The target is a DUF2508 family protein from Paenibacillus: MKWGSLFSNSNDRRQQRHELEERERVYHEVLKAHKEWERAHLAFQAAVGKDEVDVAIYTLEAAERRYQIQLKEAKKLEIHLGQHIYPRQTNSQMVRRLGS

The starting design was an 81-residue minibinder: MKITVPVRENGKRKELEFEAKAGEYVEIKDVKLKPYSKVYINVKPDDPNAKAEVLISDDYTIYIKPLNESSTYPAYILIID

Structure prediction before any mutation:
Amino acid sequence: MKWGSLFSNSNDRRQQRHELEERERVYHEVLKAHKEWERAHLAFQAAVGKDEVDVAIYTLEAAERRYQIQLKEAKKLEIHLGQHIYPRQTNSQMVRRLGS
Amino acid sequence: MKITVPVRENGKRKELEFEAKAGEYVEIKDVKLKPYSKVYINVKPDDPNAKAEVLISDDYTIYIKPLNESSTYPAYILIID
Repeated sequence: MKWGSLFSNSNDRRQQRHELEERERVYHEVLKAHKEWERAHLAFQAAVGKDEVDVAIYTLEAAERRYQIQLKEAKKLEIHLGQHIYPRQTNSQMVRRLGS
Repeated sequence: MKITVPVRENGKRKELEFEAKAGEYVEIKDVKLKPYSKVYINVKPDDPNAKAEVLISDDYTIYIKPLNESSTYPAYILIID
């Protein structure tokens, strides 16, 4: 009986489980960051006056940055997000609309 | 009339000033949008009776049309690349 072979198989299973758990965690962090971005975007659109807009700008910039961080992490782990959960809702949709 | 448009471009703040007429578009100069720029525009001024319309052209230029003489702060622009 080869003891080294048994240890090697047990370590491989732990490593695979850890990697699956990390991928699942990162996937959920992407979904969370996306929801926070949506809320920040709506708050910016609803803000009235320079003080409310200023707060909403900081909030939206932070949410955008956090979302990009989570997308980069998902890419490193080769997580498939479908169409990045924004299949057609890029922020350029607001840019593509001509007029108010 | 004189309008003021606060801009936040990639973390940098500036306030742009233009001479404008109600009902006419004013080109927002000194802002260079790229095709991939994320642009957020708020058109809720500090005067609830003020109104403005916004247009972004095919060559990525922002235009603002104040709709009345009260629209001295017609929009706030945030750009993230």

The binder laid its strands across a helical surface of the target. There, the target's W37, H41, F44, V53, I57 and L60 offered rings and hydrocarbon to pack against, bordered by acidic D54, E61 and E64 and basic K50. All structures and binding changes described here were computed, not measured.

Each trial modified the template, meaning the best design so far. Replacements always refer to binder residues.

## Trial 1: N42→F, V54→Y, Y76→D

The binder's N42 hydrogen-bonded to the backbone of target F44 and A47, V54 grazed target L98, and Y76 rested against target K50 and V53. It would seem that these replacements left predicted affinity far lower.

No reliable pose emerged. Phenylalanine cannot make asparagine's hydrogen bonds, and aspartate covers hydrophobic surface poorly, so either could have contributed.

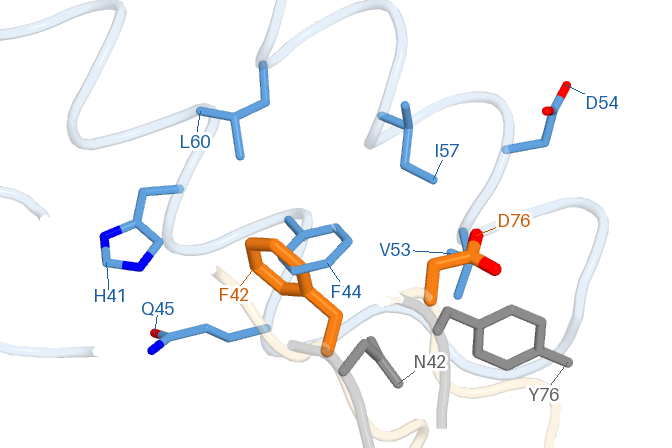
N42→F and Y76→D overlaid on the template's pose near target F44 and V53, with old side chains gray, new ones orange and target residues blue. These views use one predicted model apiece and draw its polar contacts as dashes; only those that persist from model to model count as bonds in the text.

## Trial 2: Y40→N, S57→F

Y40, on the binder's third strand, nestled among target W37, H41, F44 and L60 and hydrogen-bonded to W37. Binder S57 had no stable contact. What this variant did to predicted binding was reduce it sharply.

The binder could not be placed confidently. Asparagine was probably too small to fill the ring's space, though its effect was not isolated.

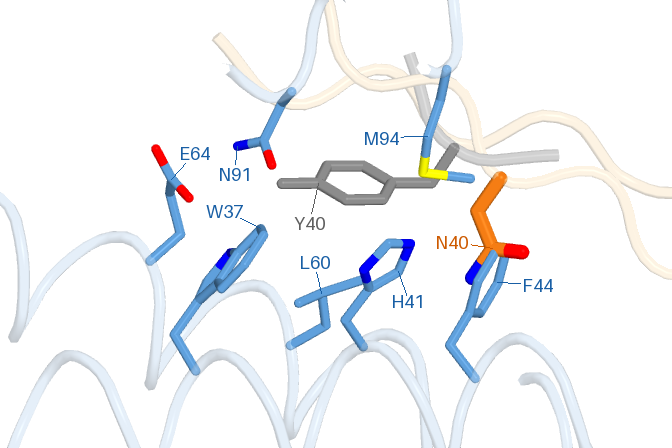
Y40→N overlaid on the template's pose, among target W37, H41, F44 and L60.

## Trial 3: K38→N, N42→M

Binder K38 formed a salt bridge with target E64, while N42 held the target's backbone. The pair, compared with the template, was predicted to reduce affinity.

In a shifted pose, N38 hydrogen-bonded to target E64 and M42 lay against target F44 and Q45. The new packing may not have repaid the lost polar contacts.

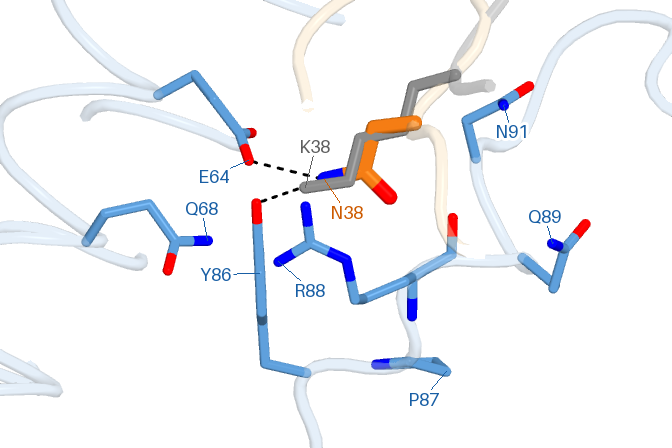
K38→N near target E64 and Q68.

## Trial 4: V39→E, Y40→V, E53→N

Binder V39 brushed target M94, Y40 occupied the target's aromatic patch, and E53 had no lasting partner. With these replacements, the design likely ranked far below the template in predicted binding.

Its pose was uncertain. Valine has neither tyrosine's reach nor its hydroxyl, a plausible cause, although the new charge next door might also have mattered.

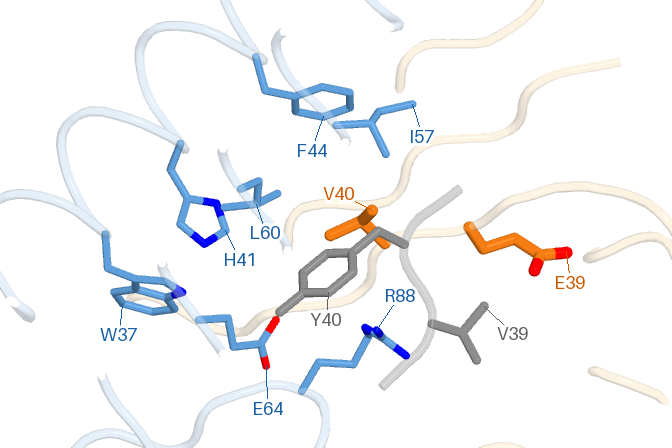
Y40→V and V39→E with target W37, H41, F44 and L60.

## Trial 5: L55→H, L78→Q, I80→A

On the binder's sixth strand, L78 touched target I57, L60 and E61, and I80 touched target E61 and E64. Binder L55 made no consistent contact. The computed verdict was greatly reduced binding.

There was no dependable pose to inspect. Making one packing residue polar while shrinking the other probably weakened this strand's hydrophobic face.

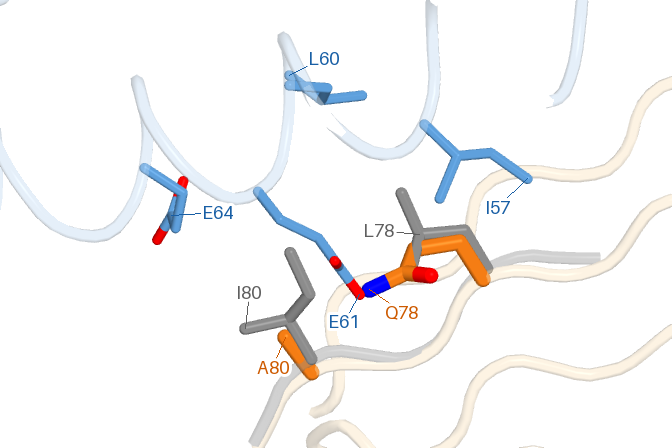
L78→Q and I80→A overlaid on the template's pose, beside target I57, L60, E61 and E64.

## Trial 6: R13→K, V54→S

R13, on the binder's second strand, made a salt bridge to target D54 and a hydrogen bond to target Y58. Binder V54 only skimmed target L98. It would seem that the pair left predicted affinity higher, and this became the template.

K13 kept the salt bridge without the hydrogen bond, and S54 had no regular partner. These contacts do not explain the gain.

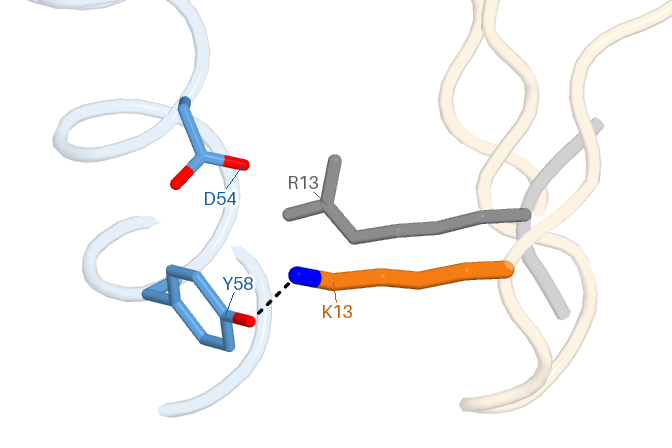
R13→K beside target D54 and Y58.

## Trial 7: K38→Y, E53→R, L78→R

Binder K38 paired with target E64, E53 was unengaged, and L78 covered target I57 and L60. The effect on modelled binding, relative to the template, was a steep drop.

No convincing pose was found. The variant removed a salt-bridging lysine and put a charge where leucine had met hydrocarbon, both plausible costs.

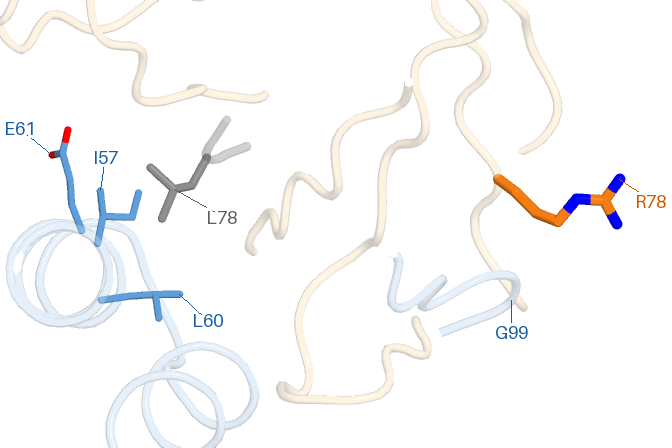
L78→R overlaid on the template's pose, near target I57, L60 and E61.

## Trial 8: E15→D, K44→Y, S57→G

Binder E15 had no stable contact, K44 lightly touched target Q45, A47 and V48, and S57 grazed target R96. Together, the replacements were predicted to lower affinity.

Y44 settled against the target's V48 and G49 loop, and the pose moved. Glycine may have loosened the binder's fourth strand, but the contacts give no clear cause.

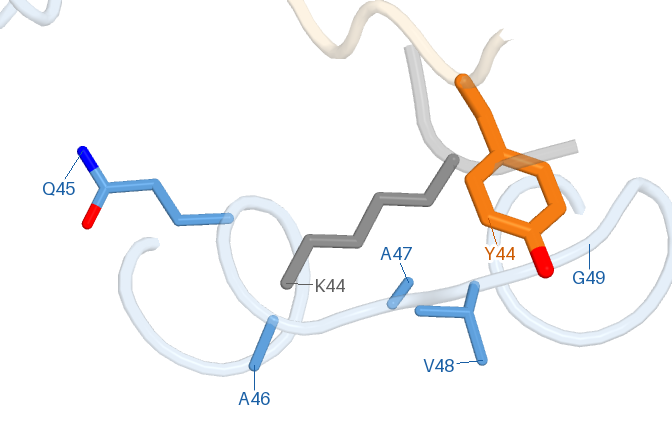
K44→Y beside target V48 and G49.

## Trial 9: K13→E, Y40→H

Binder K13 paired with target D54. Y40 filled its usual patch, hydrogen-bonding to target W37 and E64. With both replaced, the design was expected to rank below the template as a binder.

The pose shifted. H40 kept the same packing partners but hydrogen-bonded to target H41 instead, while E13 merely brushed target Y58. Reversing the charge near target D54 probably hurt, as might losing tyrosine's hydrogen bonds.

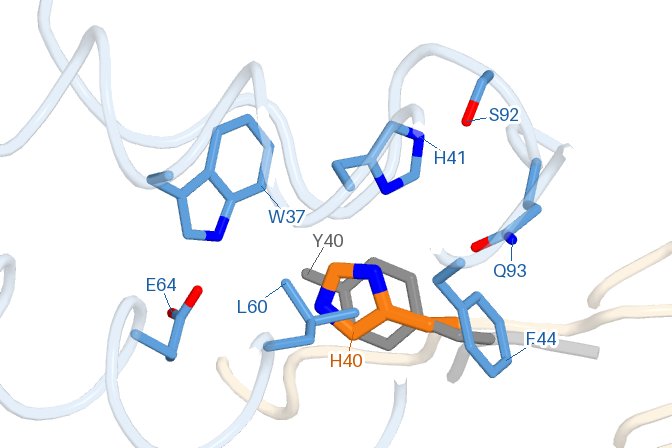
Y40→H among target W37, H41, F44 and L60.

## Trial 10: I56→Y, L78→A

Binder I56 just reached R96 in the target's C-terminal tail, and L78 lay on target I57 and L60. The predicted verdict was essentially unchanged binding, so the template stayed.

Y56 packed against target M94 and formed a backbone-to-backbone hydrogen bond with target V95. A78 retained only target I57. A gain at the tail may have offset a loss on the helix.

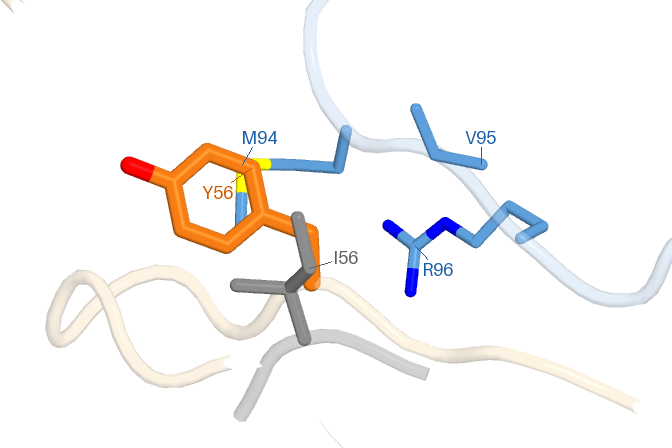
I56→Y with target M94, V95 and R96.

## Trial 11: E53→I, I56→W, S57→T

On the binder's fourth strand, E53 lacked a steady partner, while I56 and S57 skimmed target R96. These replacements seemed to leave computed affinity lower.

The binder shifted, and all three new side chains made only glancing contact with the target's tail. The extra bulk apparently found nowhere snug to sit.

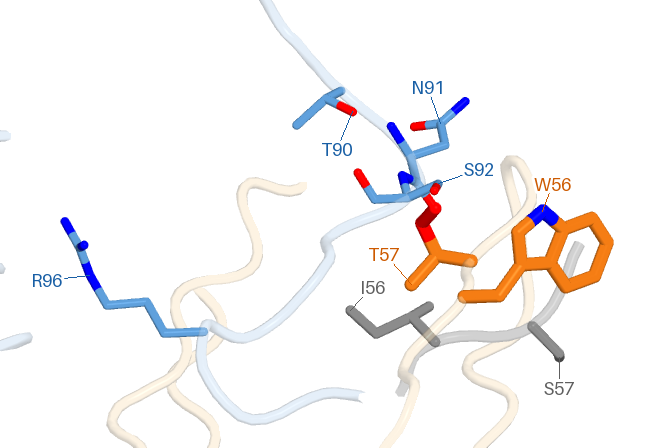
I56→W and S57→T near target T90, N91 and S92.

## Trial 12: P6→E, K13→R, K51→S

Neither P6, on the binder's first strand, nor its loop residue K51 consistently met the target. Binder K13 paired with target D54. What this variant did to predicted binding was improve it, making it the new template.

E6 formed a salt bridge with target K50, and binder K44 gained a hydrogen bond to the backbone of target Q45. These may have outweighed two apparent costs: R13 sat near the like charge of target K50, and binder R8 lost its bridge to target E61.

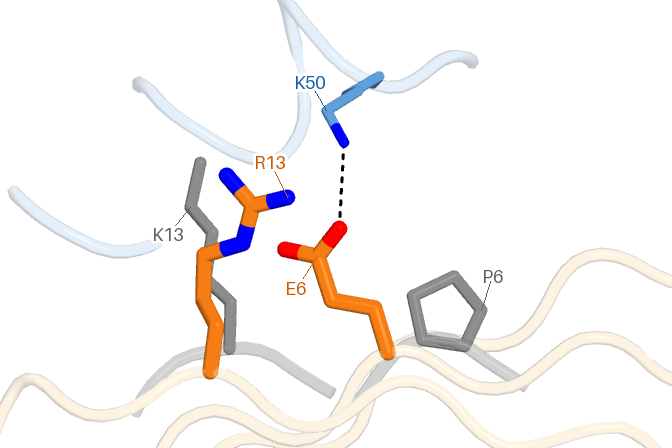
K13→R and P6→E near target K50, with the old binder overlaid on the new pose.

## Trial 13: Y25→W, L55→E

Binder Y25, in a loop, and L55, on the fourth strand, had no persistent target contacts. Replacing them was predicted to roughly preserve affinity, and the template was retained.

W25 grazed target L98 and E55 leaned on target V95. Such contacts with the tail apparently added little.

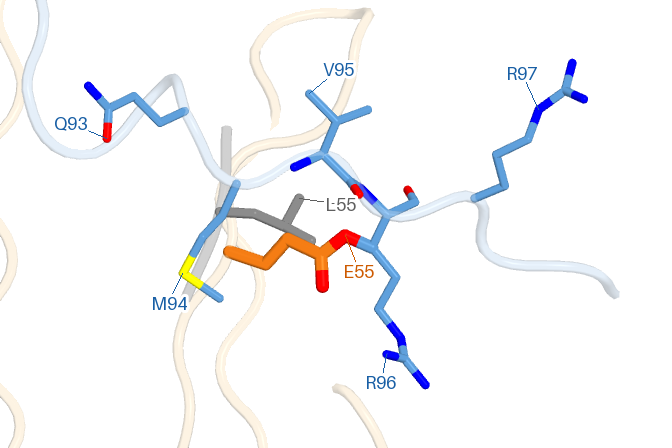
L55→E near target V95, R96 and R97.

## Trial 14: Y40→L, L78→R

Binder Y40 still sat in the aromatic patch, bonded to target W37 and E64, while L78 touched target I57, L60 and E61. With these replacements, expected binding fell far below the template's.

The pose could not be trusted. Losing the ring and charging a hydrophobic contact probably disrupted the center of the interface, though their shares cannot be separated.

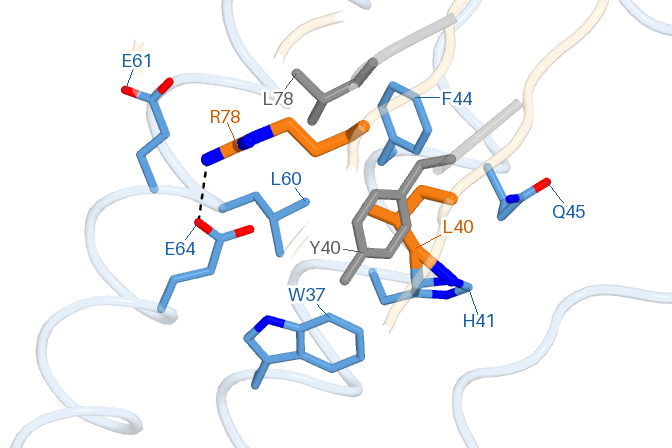
Y40→L and L78→R with target W37, F44, L60 and E61.

## Trial 15: K2→R, E9→R, K38→S

K2 and E9, on the binder's first strand, had no stable partners on the target, and K38 bridged to target E64. The computed verdict was improved binding, and all three replacements were carried forward.

The pose shifted and S38 hydrogen-bonded to target E64, while neither arginine made lasting contact. Serine may have allowed a better fit, or E9→R may have suited the acidic helix from a distance.

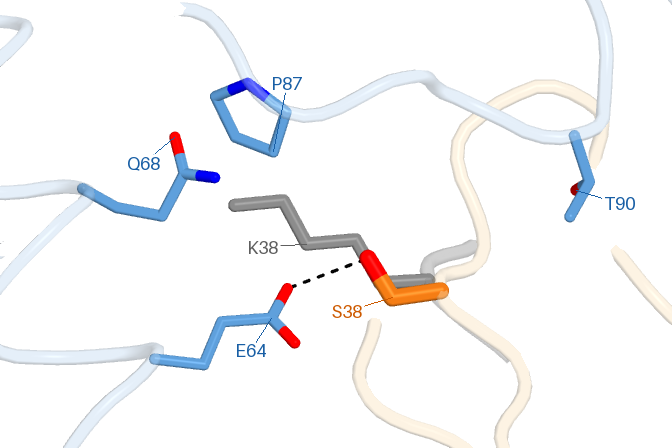
K38→S near target E64 and Q68.

## Trial 16: R8→S, Y36→D, N42→D

Binder R8 paired with target D54 and touched target I57, loop residue Y36 was unengaged, and N42 bonded to the backbone of target F44 and A47. It would seem that the replacements left predicted affinity about where it was, and the template stood.

S8 and D42 kept their packing but lost those polar bonds, and D36 brushed target G99. As the pose shifted, binder K44 took over both backbone bonds and binder E15 paired with target K50, which may have compensated.

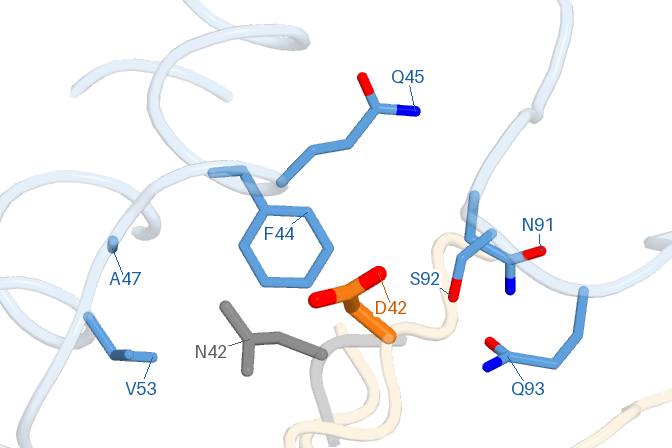
N42→D near target F44, Q45 and A47.

## What this target wants

The best design came from trial 15 and was predicted to bind far better than the start. It carried K2→R, P6→E, E9→R, K38→S, K51→S and V54→S, with position 13 back at arginine.

Its sequence was: MRITVEVRRNGKRKELEFEAKAGEYVEIKDVKLKPYSSVYINVKPDDPNASAESLISDDYTIYIKPLNESSTYPAYILIID

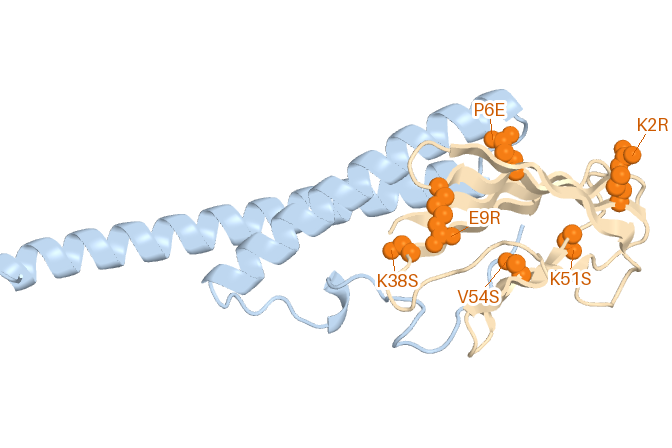
The final complex, with the target pale blue, the binder pale orange and side chains that differ from the start as orange spheres.

The predictions favor keeping the binder's central packing: tyrosine at 40 against target W37, H41, F44 and L60, and hydrophobic side chains at 76, 78 and 80 along the target helix from V53 to E64.

Around that center, they favor hydrogen-bond donors at binder positions 42 and 44 for the target's backbone, and serine at 38 for target E64. Positive residues at 8 and 13 suit target D54, although one variant lost R8 without a net cost. Glutamate at 6 may help near target K50. Since replacements always came in groups, these individual preferences are inferences.

The final binder's I41, E53 and I56 also met the target's tail, but adding bulk on the fourth strand never brought a predicted gain. Above all, the predictions argue against a non-aromatic residue at 40 and arginine or glutamine at 78, and more tentatively against an acid at 13 or 76.